# Tracing side-chain replacements in a nanobody against a bacterial monooxygenase

The target was a bacterial monooxygenase.

Target sequence: MKPQSLPTSTAHTFGQTVALLGAIASTAMAQTAPSAEPVPVIAIVKVAKPWYAPKALVVSKMRDTIPQYARLSGLSFKAFSFEQSSSAYGGIYFWQNASSAQAWFSPAWHARVKQERGSDADVRFLEAPLSIDNTPGGTPANSDSTAVATVVQIGVPAGISRERLVSEFLAAVPTYQKVPGLLRKHFTLSAPDAATTTFGGVYLWKDAASAQAWFNEAWHQRVKKTYGQEAVVEWFDTPILLPTQDAANAPLPSTFRIATP

Starting nanobody, numbered sequentially along its chain: QVQLVESGGGVVQPGRSLRLSCAASGFTISESDVGWYRQAPGKQRELVASITFIRGRTNYADSVKGRFTISRDNSKNTMYLQMNSLKPEDTAVYYCATRRYFMLPDDEFDHWGQGTQVTVSS

This is the structural model for those sequences.
């Protein structure tokens, strides 16, 4: 709902009465809906690259998997990735919900990776209740991309609720819609069971220069001044960008979806 | 609806004190960046004092440091500006303002009061 200037009552009508009447008996819907609220989820996957495998060979093998991921149910986008600060490679997976992500990253999947690679995959999940895409018609497929992804996490300040963080993300949307070279951004929250609570974003940039222009010294100083801590920023080369058959379920173009609690 | 209402302005002699109040409604003052601005005739509006939501940091214009104190009473949803040792150059309309979202860039205060006149003259 974009009321675009319409005043909204401050009453909790959708808190209790909306759950019964205004949302077509939303309380009854919530009580009869056995599945979890559909909150988009981002999986960041890192696997150690064998020292003897050139990056180009790994990219070639990534290209071989494109048909599999393009039709994968529940996956809306994949950025095949190489971490800049290590030899790790893998992907940033954009899922419609946690159930789809968990179905893919099953115990069997983890066991197979460990058996094949000799070490565990590092898989981290972030909730992404809000996103923007600055590319008309969505970020296109590109199997030879100069794009860069950045993953930002900042510790949640004491006493700040999830609801407040989502309202902050919403207020920030117009700023990010104007950022040069930003292809898309997903505002993120740490998973509910995470050891530490963080907020931040997963950004896809057209190139490294665009990302570097945004994450400059002034940006880092503003984060430190505002939050009293440094942001954790991870950098990835993303040579393959893959919108899937389910890409239409992402909040595109720059219109976002908010998962309600 | 967000509203800010200033009170406590008036005419005082140099060296005296005033306390301005800013009553907030439609939002929680302790969960926003809040501040006081002033505008003298023919001059640009300038920040006088502010308190951030995150970490509660205060900031003061150099011209008022040591004389003015910003504070808030969360139980009354009210912000204050205690102005001591007033000088003629403090004569201005004083505005309270809020910035509801801490993730936005600095200087984007989005709601303002109507202002209250402070006149310091002998």
């Amino acid at each position: 709902m974009k009321p675009q200037s319409l005043p909204t009552s401050t009453a909790h009508t959708f808190g209790q009465t909306v759950a019964l009447l205004g949302a077509i008996a939303s309380t009854a819907m919530a009580q009869t809906a056995p599945s979890a609220e559909p909150v988009p989820v981002i999986a960041i996957v890192k696997v150690a690259k064998p020292w003897y495998a050139p990056k180009a060979l790994v990219v070639s093998k990534m290209r071989d998997t494109i048909p599999q991921y393009a039709r994968l149910s529940g996956l809306s986008f994949k950025a095949f990735s190489f971490e800049q600060s290590s030899s790790a490679y893998g992907g940033i997976y954009f899922w419609q919900n946690a159930s789809s992500a968990q179905a893919w990253f099953s115990p069997a999947w983890h066991a197979r990776v460990k058996q094949e690679r000799g070490s565990d995959a590092d898989v981290r999940f972030l909730e992404a209740p809000l996103s923007i895409d600055n590319t008309p018609g969505g970020t296109p497929a590109n199997s030879d991309s100069t794009a860069v992804a950045t993953v930002v996490q900042i510790g949640v300040p004491a006493g700040i609720s999830r609801e407040r963080l989502v309202s902050e993300f919403l207020a920030a949307v117009p700023t990010y819609q104007k950022v040069p070279g930003l292809l898309r951004k997903h505002f993120t929250l740490s998973a509910p069971d995470a050891a530490t609570t963080t907020f931040g974003g997963v950004y896809l940039w057209k190139d490294a220069a665009s990302a570097q222009a945004w994450f400059n010294e002034a940006w880092h100083q503003r984060v430190k001044k505002t939050y009293g801590q440094e942001a954790v920023v991870e950098w990835f080369d993303t040579p393959i960008l893959l919108p899937t058959q389910d890409a239409a379920n992402a909040p595109l173009p720059s219109t976002f979806r908010i998962a309600t609690p | 609806q967000v509203q800010l209402v200033e009170s406590g302005g008036g005419v005082v002699q140099p060296g005296r004190s005033l306390r301005l109040s800013c009553a907030a409604s439609g939002f929680t003052i302790s969960e926003s960046d809040v501040g006081w601005y002033r505008q003298a005739p023919g001059k640009q509006r300038e920040l006088v004092a502010s308190i951030t939501f995150i970490r509660g940091r205060t900031n003061y214009a150099d011209s008022v440091k040591g004389r003015f104190t910003i504070s808030r009473d969360n139980s009354k949803n009210t912000m204050y500006l205690q102005m001591n040792s007033l000088k003629p150059e403090d004569t201005a309309v004083y505005y309270c303002a809020t910035r509801r979202y801490f993730m936005l860039p600095d200087d984007e205060f989005d709601h303002w009061g109507q202002g209250t006149q402070v006149t310091v003259s002998s």

All structures and outcomes described here were computed rather than measured.

## Trial 1: F53Y+R55L+M103N

The starting nanobody served as the first reference. Its F53 lay against target I160 and R164, while its R55 hydrogen-bonded to the backbone of target K225 and touched Y227 and G228. Binder M103 nestled among target L165, E168, F169 and F199.

The predicted effect of F53Y+R55L+M103N was a far looser hold, and the variant could not be placed reliably. Polar asparagine probably suited the methionine's largely hydrophobic surroundings poorly, although any of the replacements could have contributed.

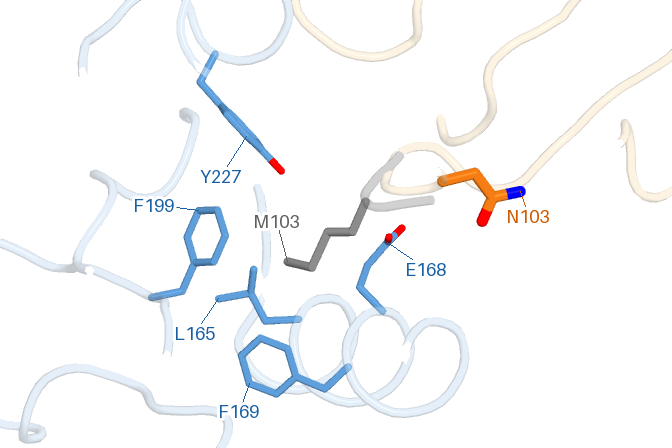
M103N laid onto the starting pose, with the old side chain in gray, the new one in orange and target L165, E168, F169 and F199 in blue. Throughout, dashed lines are the polar contacts of just the one model drawn; the discussion ignores those that don't recur across predictions.

## Trial 2: E31Y

Binder E31, in CDR1, hydrogen-bonded to target R164 through its own backbone.

In terms of predicted binding, E31Y was a large step backward from the reference, and no dependable pose emerged. The contacts did not explain this, since tyrosine offers the same backbone groups. Added bulk or lost negative charge may have mattered.

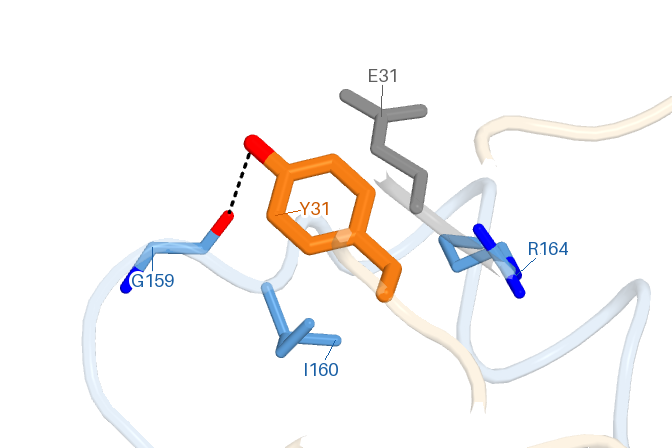
E31Y beside target G159, I160 and R164.

## Trial 3: I54V+R100Q+Y101R

Binder I54, in CDR2, touched target P157, I160 and Y227. In CDR3, the backbone of R100 hydrogen-bonded to target R164, and binder Y101 rested against target E168 and A171.

With I54V+R100Q+Y101R, the binder was predicted to hold more tightly, and it became the reference.

Binder R101 formed a salt bridge with target E168 and a hydrogen bond to S167, though it lay near the like-charged R164. Binder Q100 kept the backbone bond, and V54 lost touch with target I160. Elsewhere, binder R55 gained a hydrogen bond to the backbone of target T226, and binder L104 left target A171. Shifting the positive charge to where it could pair with the glutamate plausibly helped, but this was not tested alone.

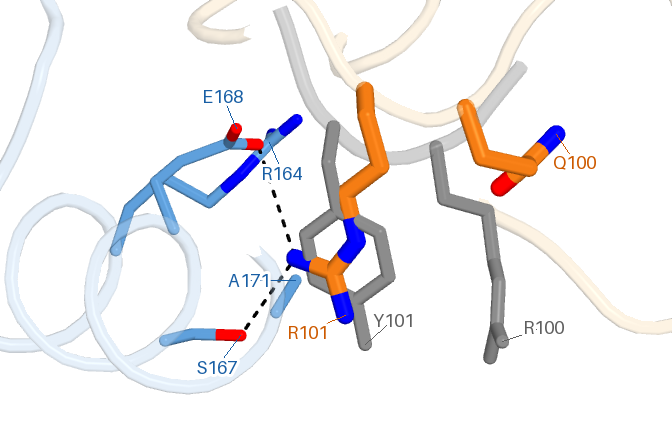
R100Q+Y101R with target R164, S167, E168 and A171.

## Trial 4: Q100Y

Binder Q100 met the target only through its backbone hydrogen bond to R164.

The binder bearing Q100Y was expected to stick better than the reference, and it was carried forward in that role.

Binder Y100 retained the bond and also leaned against target R164. Meanwhile, binder R55 lost its bond to target T226, and binder R57 came near the like charge of target K225. An aromatic ring can lie favorably along an arginine side chain, which likely accounted for the gain.

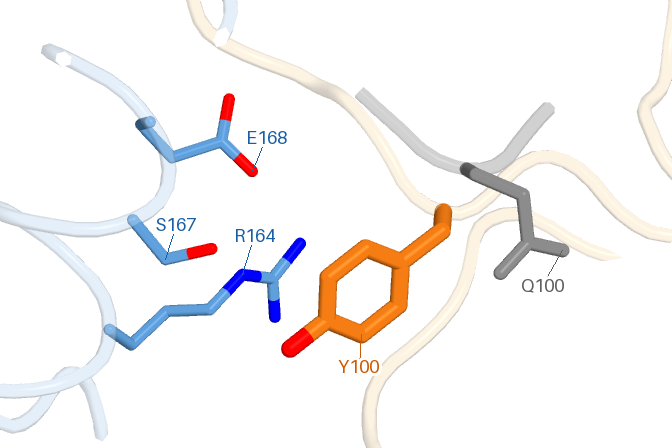
Q100Y near target R164, S167 and E168.

## Trial 5: R57K+Y100F+M103F

Binder R57 touched target K225 and hydrogen-bonded to its backbone. Binder Y100 lay along target R164, and binder M103 contacted target E168, F169 and F199.

R57K+Y100F+M103F greatly loosened the modelled grip and left the binder's position uncertain. Each replacement kept the general character of its side chain, so finer features probably mattered: arginine's reach, tyrosine's hydroxyl or methionine's flexibility.

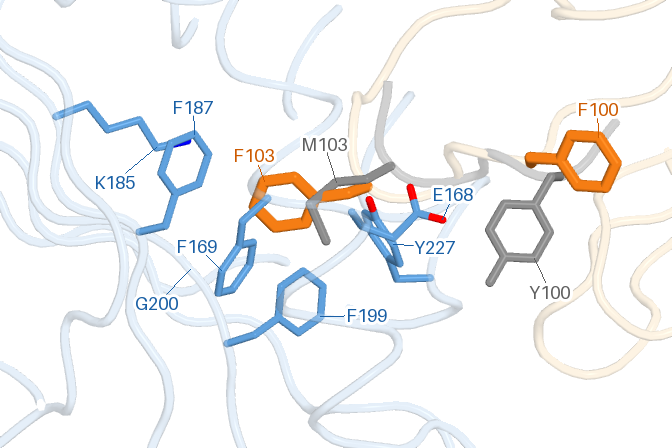
Y100F+M103F, with target residues including E168, F169, F199 and Y227.

## Trial 6: R57W

Binder R57 hydrogen-bonded to the backbone of target K225 while sitting close to that lysine's positive charge.

For computed binding, R57W was a step back from the reference. The tryptophan still touched K225, but both the hydrogen bond and the pairing of like charges were gone. The bond was apparently worth more than any relief from repulsion.

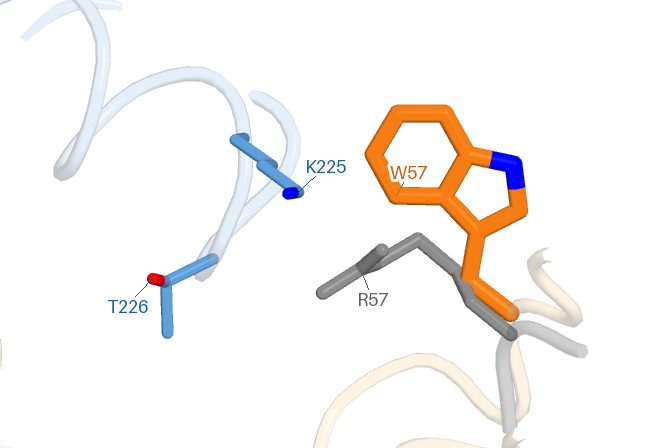
R57W next to target K225 and T226.

## Trial 7: V54L+R101N+F102Y

In the current reference, binder V54 touched target P157, I160 and Y227, and binder R101 engaged target S167, E168 and A171. Binder F102 sat among target I160, R164, E168 and Y227.

The V54L+R101N+F102Y variant was predicted to bind far more weakly, and its bound arrangement was unresolved. Asparagine could not preserve the salt bridge, and a hydroxyl on the well-surrounded phenylalanine ring may have been hard to accommodate. Neither explanation was isolated.

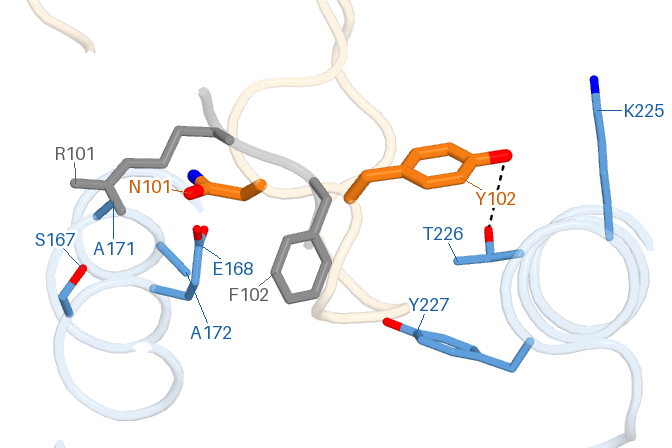
R101N+F102Y with target S167, E168, A171, T226 and Y227.

## Trial 8: E31Q+R57E+Y100A

Binder E31 and Y100 both hydrogen-bonded to target R164 through their backbones, with the tyrosine also resting against it. Binder R57 held target K225.

The binder carrying E31Q+R57E+Y100A was expected to stick far worse than the reference.

The backbone bonds to R164 survived, and binder Q31 gained a hydrogen bond to the backbone of target G159 and contact with I160. However, binder A100 offered no ring, and E57 made no lasting contact despite a charge complementary to target K225. Binder F53 and F102 reached target P157, while F53 left target R164, binder V54 left target I160, and binder R101 lost its salt bridge. These scattered changes suggested that the loops had settled less favorably.

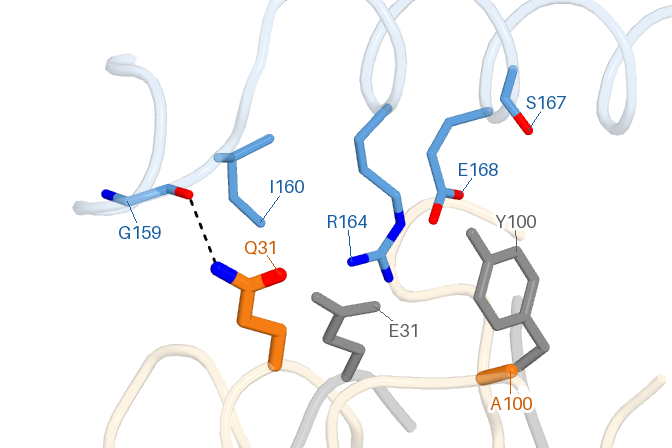
E31Q+Y100A with target G159, I160, R164, S167 and E168.

## Trial 9: E31D+Y100A+F102Y

Binder E31, Y100 and F102 all contacted target R164, and F102 also reached target I160, E168 and Y227.

Under E31D+Y100A+F102Y, the computed hold became much looser, with no trustworthy placement. Removing one ring beside R164 while making another more polar may have disrupted that patch, though the shorter acid could also have contributed.

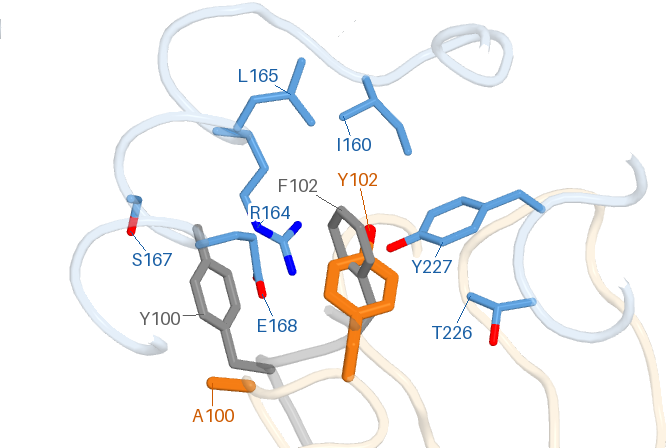
Y100A+F102Y laid onto the reference pose, near target I160, R164, E168 and Y227.

## Trial 10: V54I

Binder V54 occupied the hydrophobic patch formed by target P157, I160 and Y227.

In predicted binding, V54I was neither a gain nor a loss, so the reference kept valine. The restored isoleucine touched the same patch and added target T226, while binder F102 lost contact with target I160. Either β-branched side chain seemed adequate, suggesting that the gain in trial 3 came mainly from its CDR3 replacements.

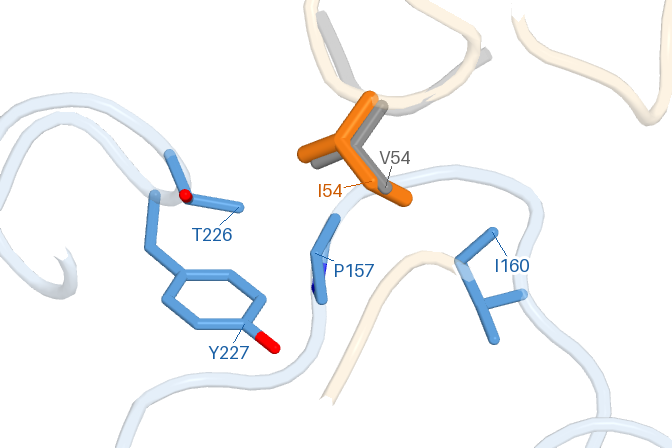
V54I among target P157, I160, T226 and Y227.

## Trial 11: F53L+R101N+F102Y

Binder F53 and F102 both pressed against target I160 and R164, and binder R101 paired with target E168.

F53L+R101N+F102Y gave a binder computed to be far weaker than the reference, without a credible pose. It shared R101N+F102Y with trial 7, which cast suspicion on that pair without clearing F53L.

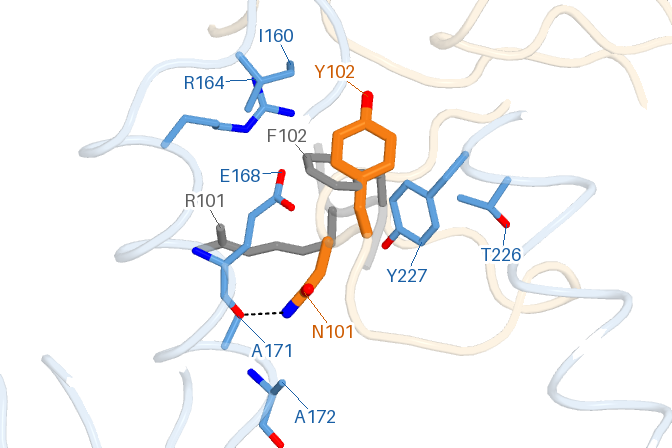
R101N+F102Y with target I160, R164, E168, A171 and Y227.

## Trial 12: R101L

Binder R101 made a salt bridge with target E168, hydrogen-bonded to S167 and touched A171.

The binder bearing R101L was predicted to stick far worse than the reference, and its contacts could not be established. Leucine's side chain can form neither salt bridges nor hydrogen bonds. Lost charge was probably only part of the cause, because the original tyrosine had supported a pose. Reach and a polar tip may also have counted.

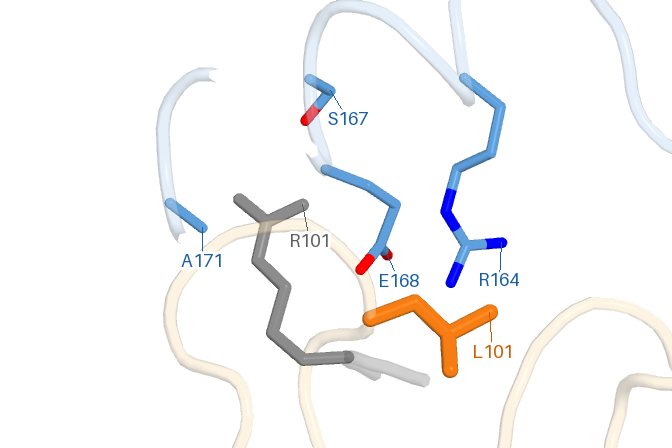
R101L laid onto the reference pose, beside target R164, S167, E168 and A171.

## Trial 13: F53E+R55I+L104S

Binder F53 covered target I160 and R164, and binder R55 engaged target K225, Y227 and G228. Binder L104 lay against target A172, T175 and Y176.

The modelled effect of F53E+R55I+L104S was a much weaker grip, with no well-defined complex. Polar groups replaced hydrophobic ones, and isoleucine could not supply arginine's side-chain hydrogen bond. Any of these losses might have been responsible.

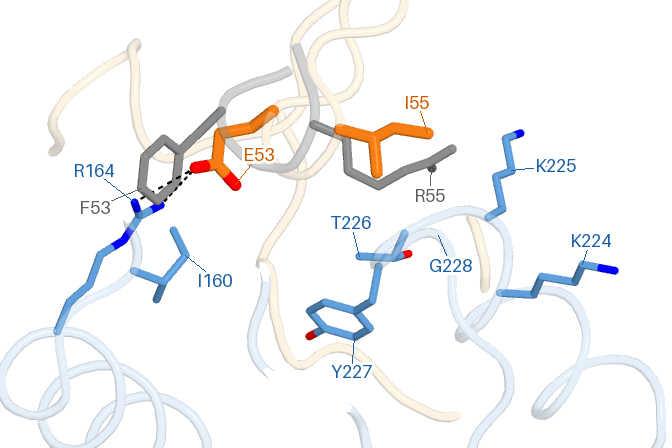
F53E+R55I with target I160, R164, K225, Y227 and G228.

## Trial 14: F53H+V54Y+R57Q

Within CDR2, F53 touched target I160 and R164, V54 touched target P157, I160 and Y227, and R57 bonded to target K225.

For expected binding, F53H+V54Y+R57Q was a major setback from the reference, and the binder's placement was doubtful. Tyrosine may have crowded a site that accepted valine and isoleucine, but its effect could not be separated from the others.

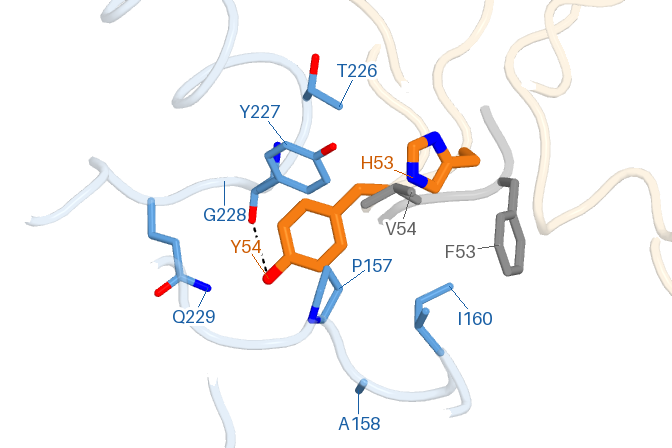
F53H+V54Y near target P157, I160, T226 and Y227.

## Trial 15: F53Q

The ring of binder F53 rested on target I160 and R164.

With F53Q alone, binding was predicted to be far looser than for the reference, and no reliable pose was found. Flexible, polar glutamine was probably a poor substitute for a broad nonpolar face against the isoleucine and arginine. The result also offered a possible explanation for the earlier losses involving this position.

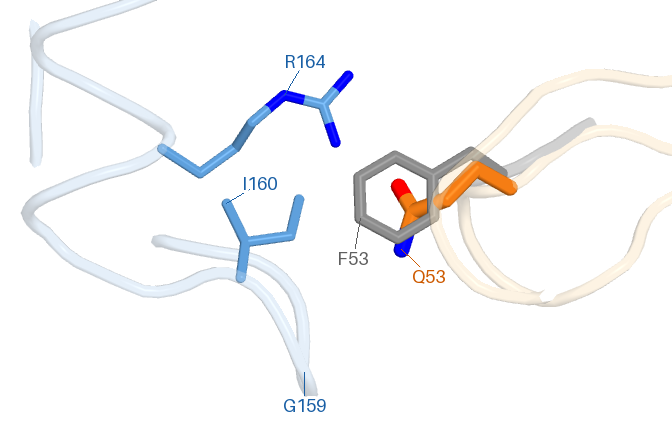
F53Q laid onto the reference pose, with target G159, I160 and R164.

## Trial 16: R55T+R57D+Y100K

Binder R55 and R57 both hydrogen-bonded to the backbone of target K225, while binder Y100 lay against target R164.

The binder carrying R55T+R57D+Y100K was expected to stick far less well than the reference, and its geometry remained uncertain. The shorter CDR2 side chains probably could not maintain those bonds, and lysine would have brought a positive charge near R164. Their separate costs were unknown.

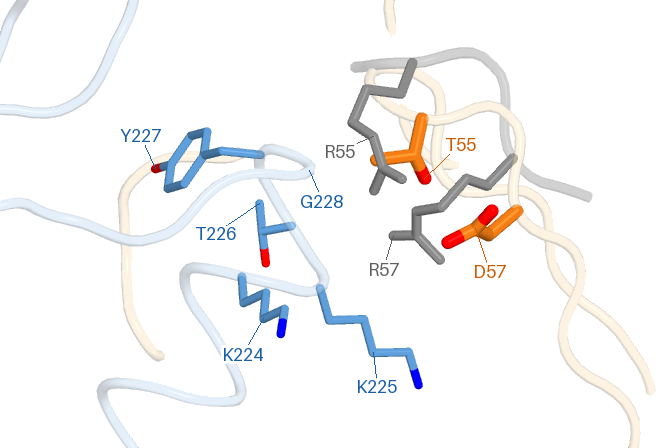
R55T+R57D beside target K224, K225, T226, Y227 and G228.

## The resulting design

The best design came from trial 4 and differed from the start by I54V+R100Y+Y101R. It was predicted to bind far better than the starting nanobody, with moderate confidence in the modelled interface.

Final sequence: QVQLVESGGGVVQPGRSLRLSCAASGFTISESDVGWYRQAPGKQRELVASITFVRGRTNYADSVKGRFTISRDNSKNTMYLQMNSLKPEDTAVYYCATRYRFMLPDDEFDHWGQGTQVTVSS

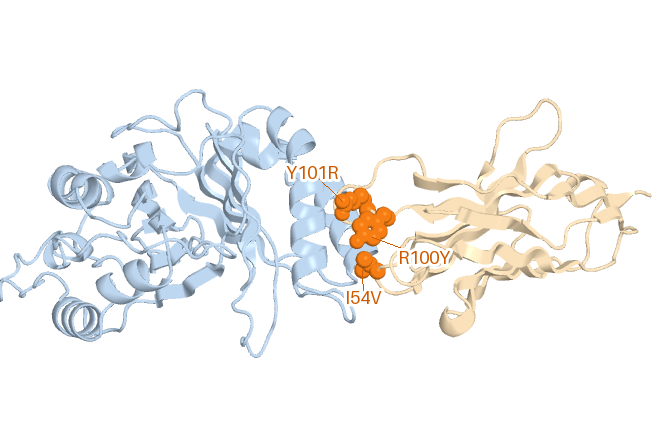
The whole final complex, with the target in pale blue, the binder in pale orange and the side chains of I54V+R100Y+Y101R as orange spheres.

## What this target wants from a binder

Along the target helix bearing R164 and E168, the predictions favored tyrosine at binder position 100 to lie against the arginine, and arginine at 101 to reach target E168 and S167. Binder F102, M103 and L104 supplied neighboring hydrophobic contacts, although none was replaced alone.

In CDR2, the predictions favored phenylalanine at 53 and valine or isoleucine at 54, facing the patch around target I160. Arginines at binder positions 55 and 57 hydrogen-bonded to the backbone of target K225, with only 57 tested individually.

The single replacements to avoid were E31Y, F53Q, R101L and, less severely, R57W. Combinations containing F102Y or removing Y100 also fared poorly. Overall, the predictions favored preserving the hydrophobic contacts while adding an aromatic ring and a salt bridge beside them.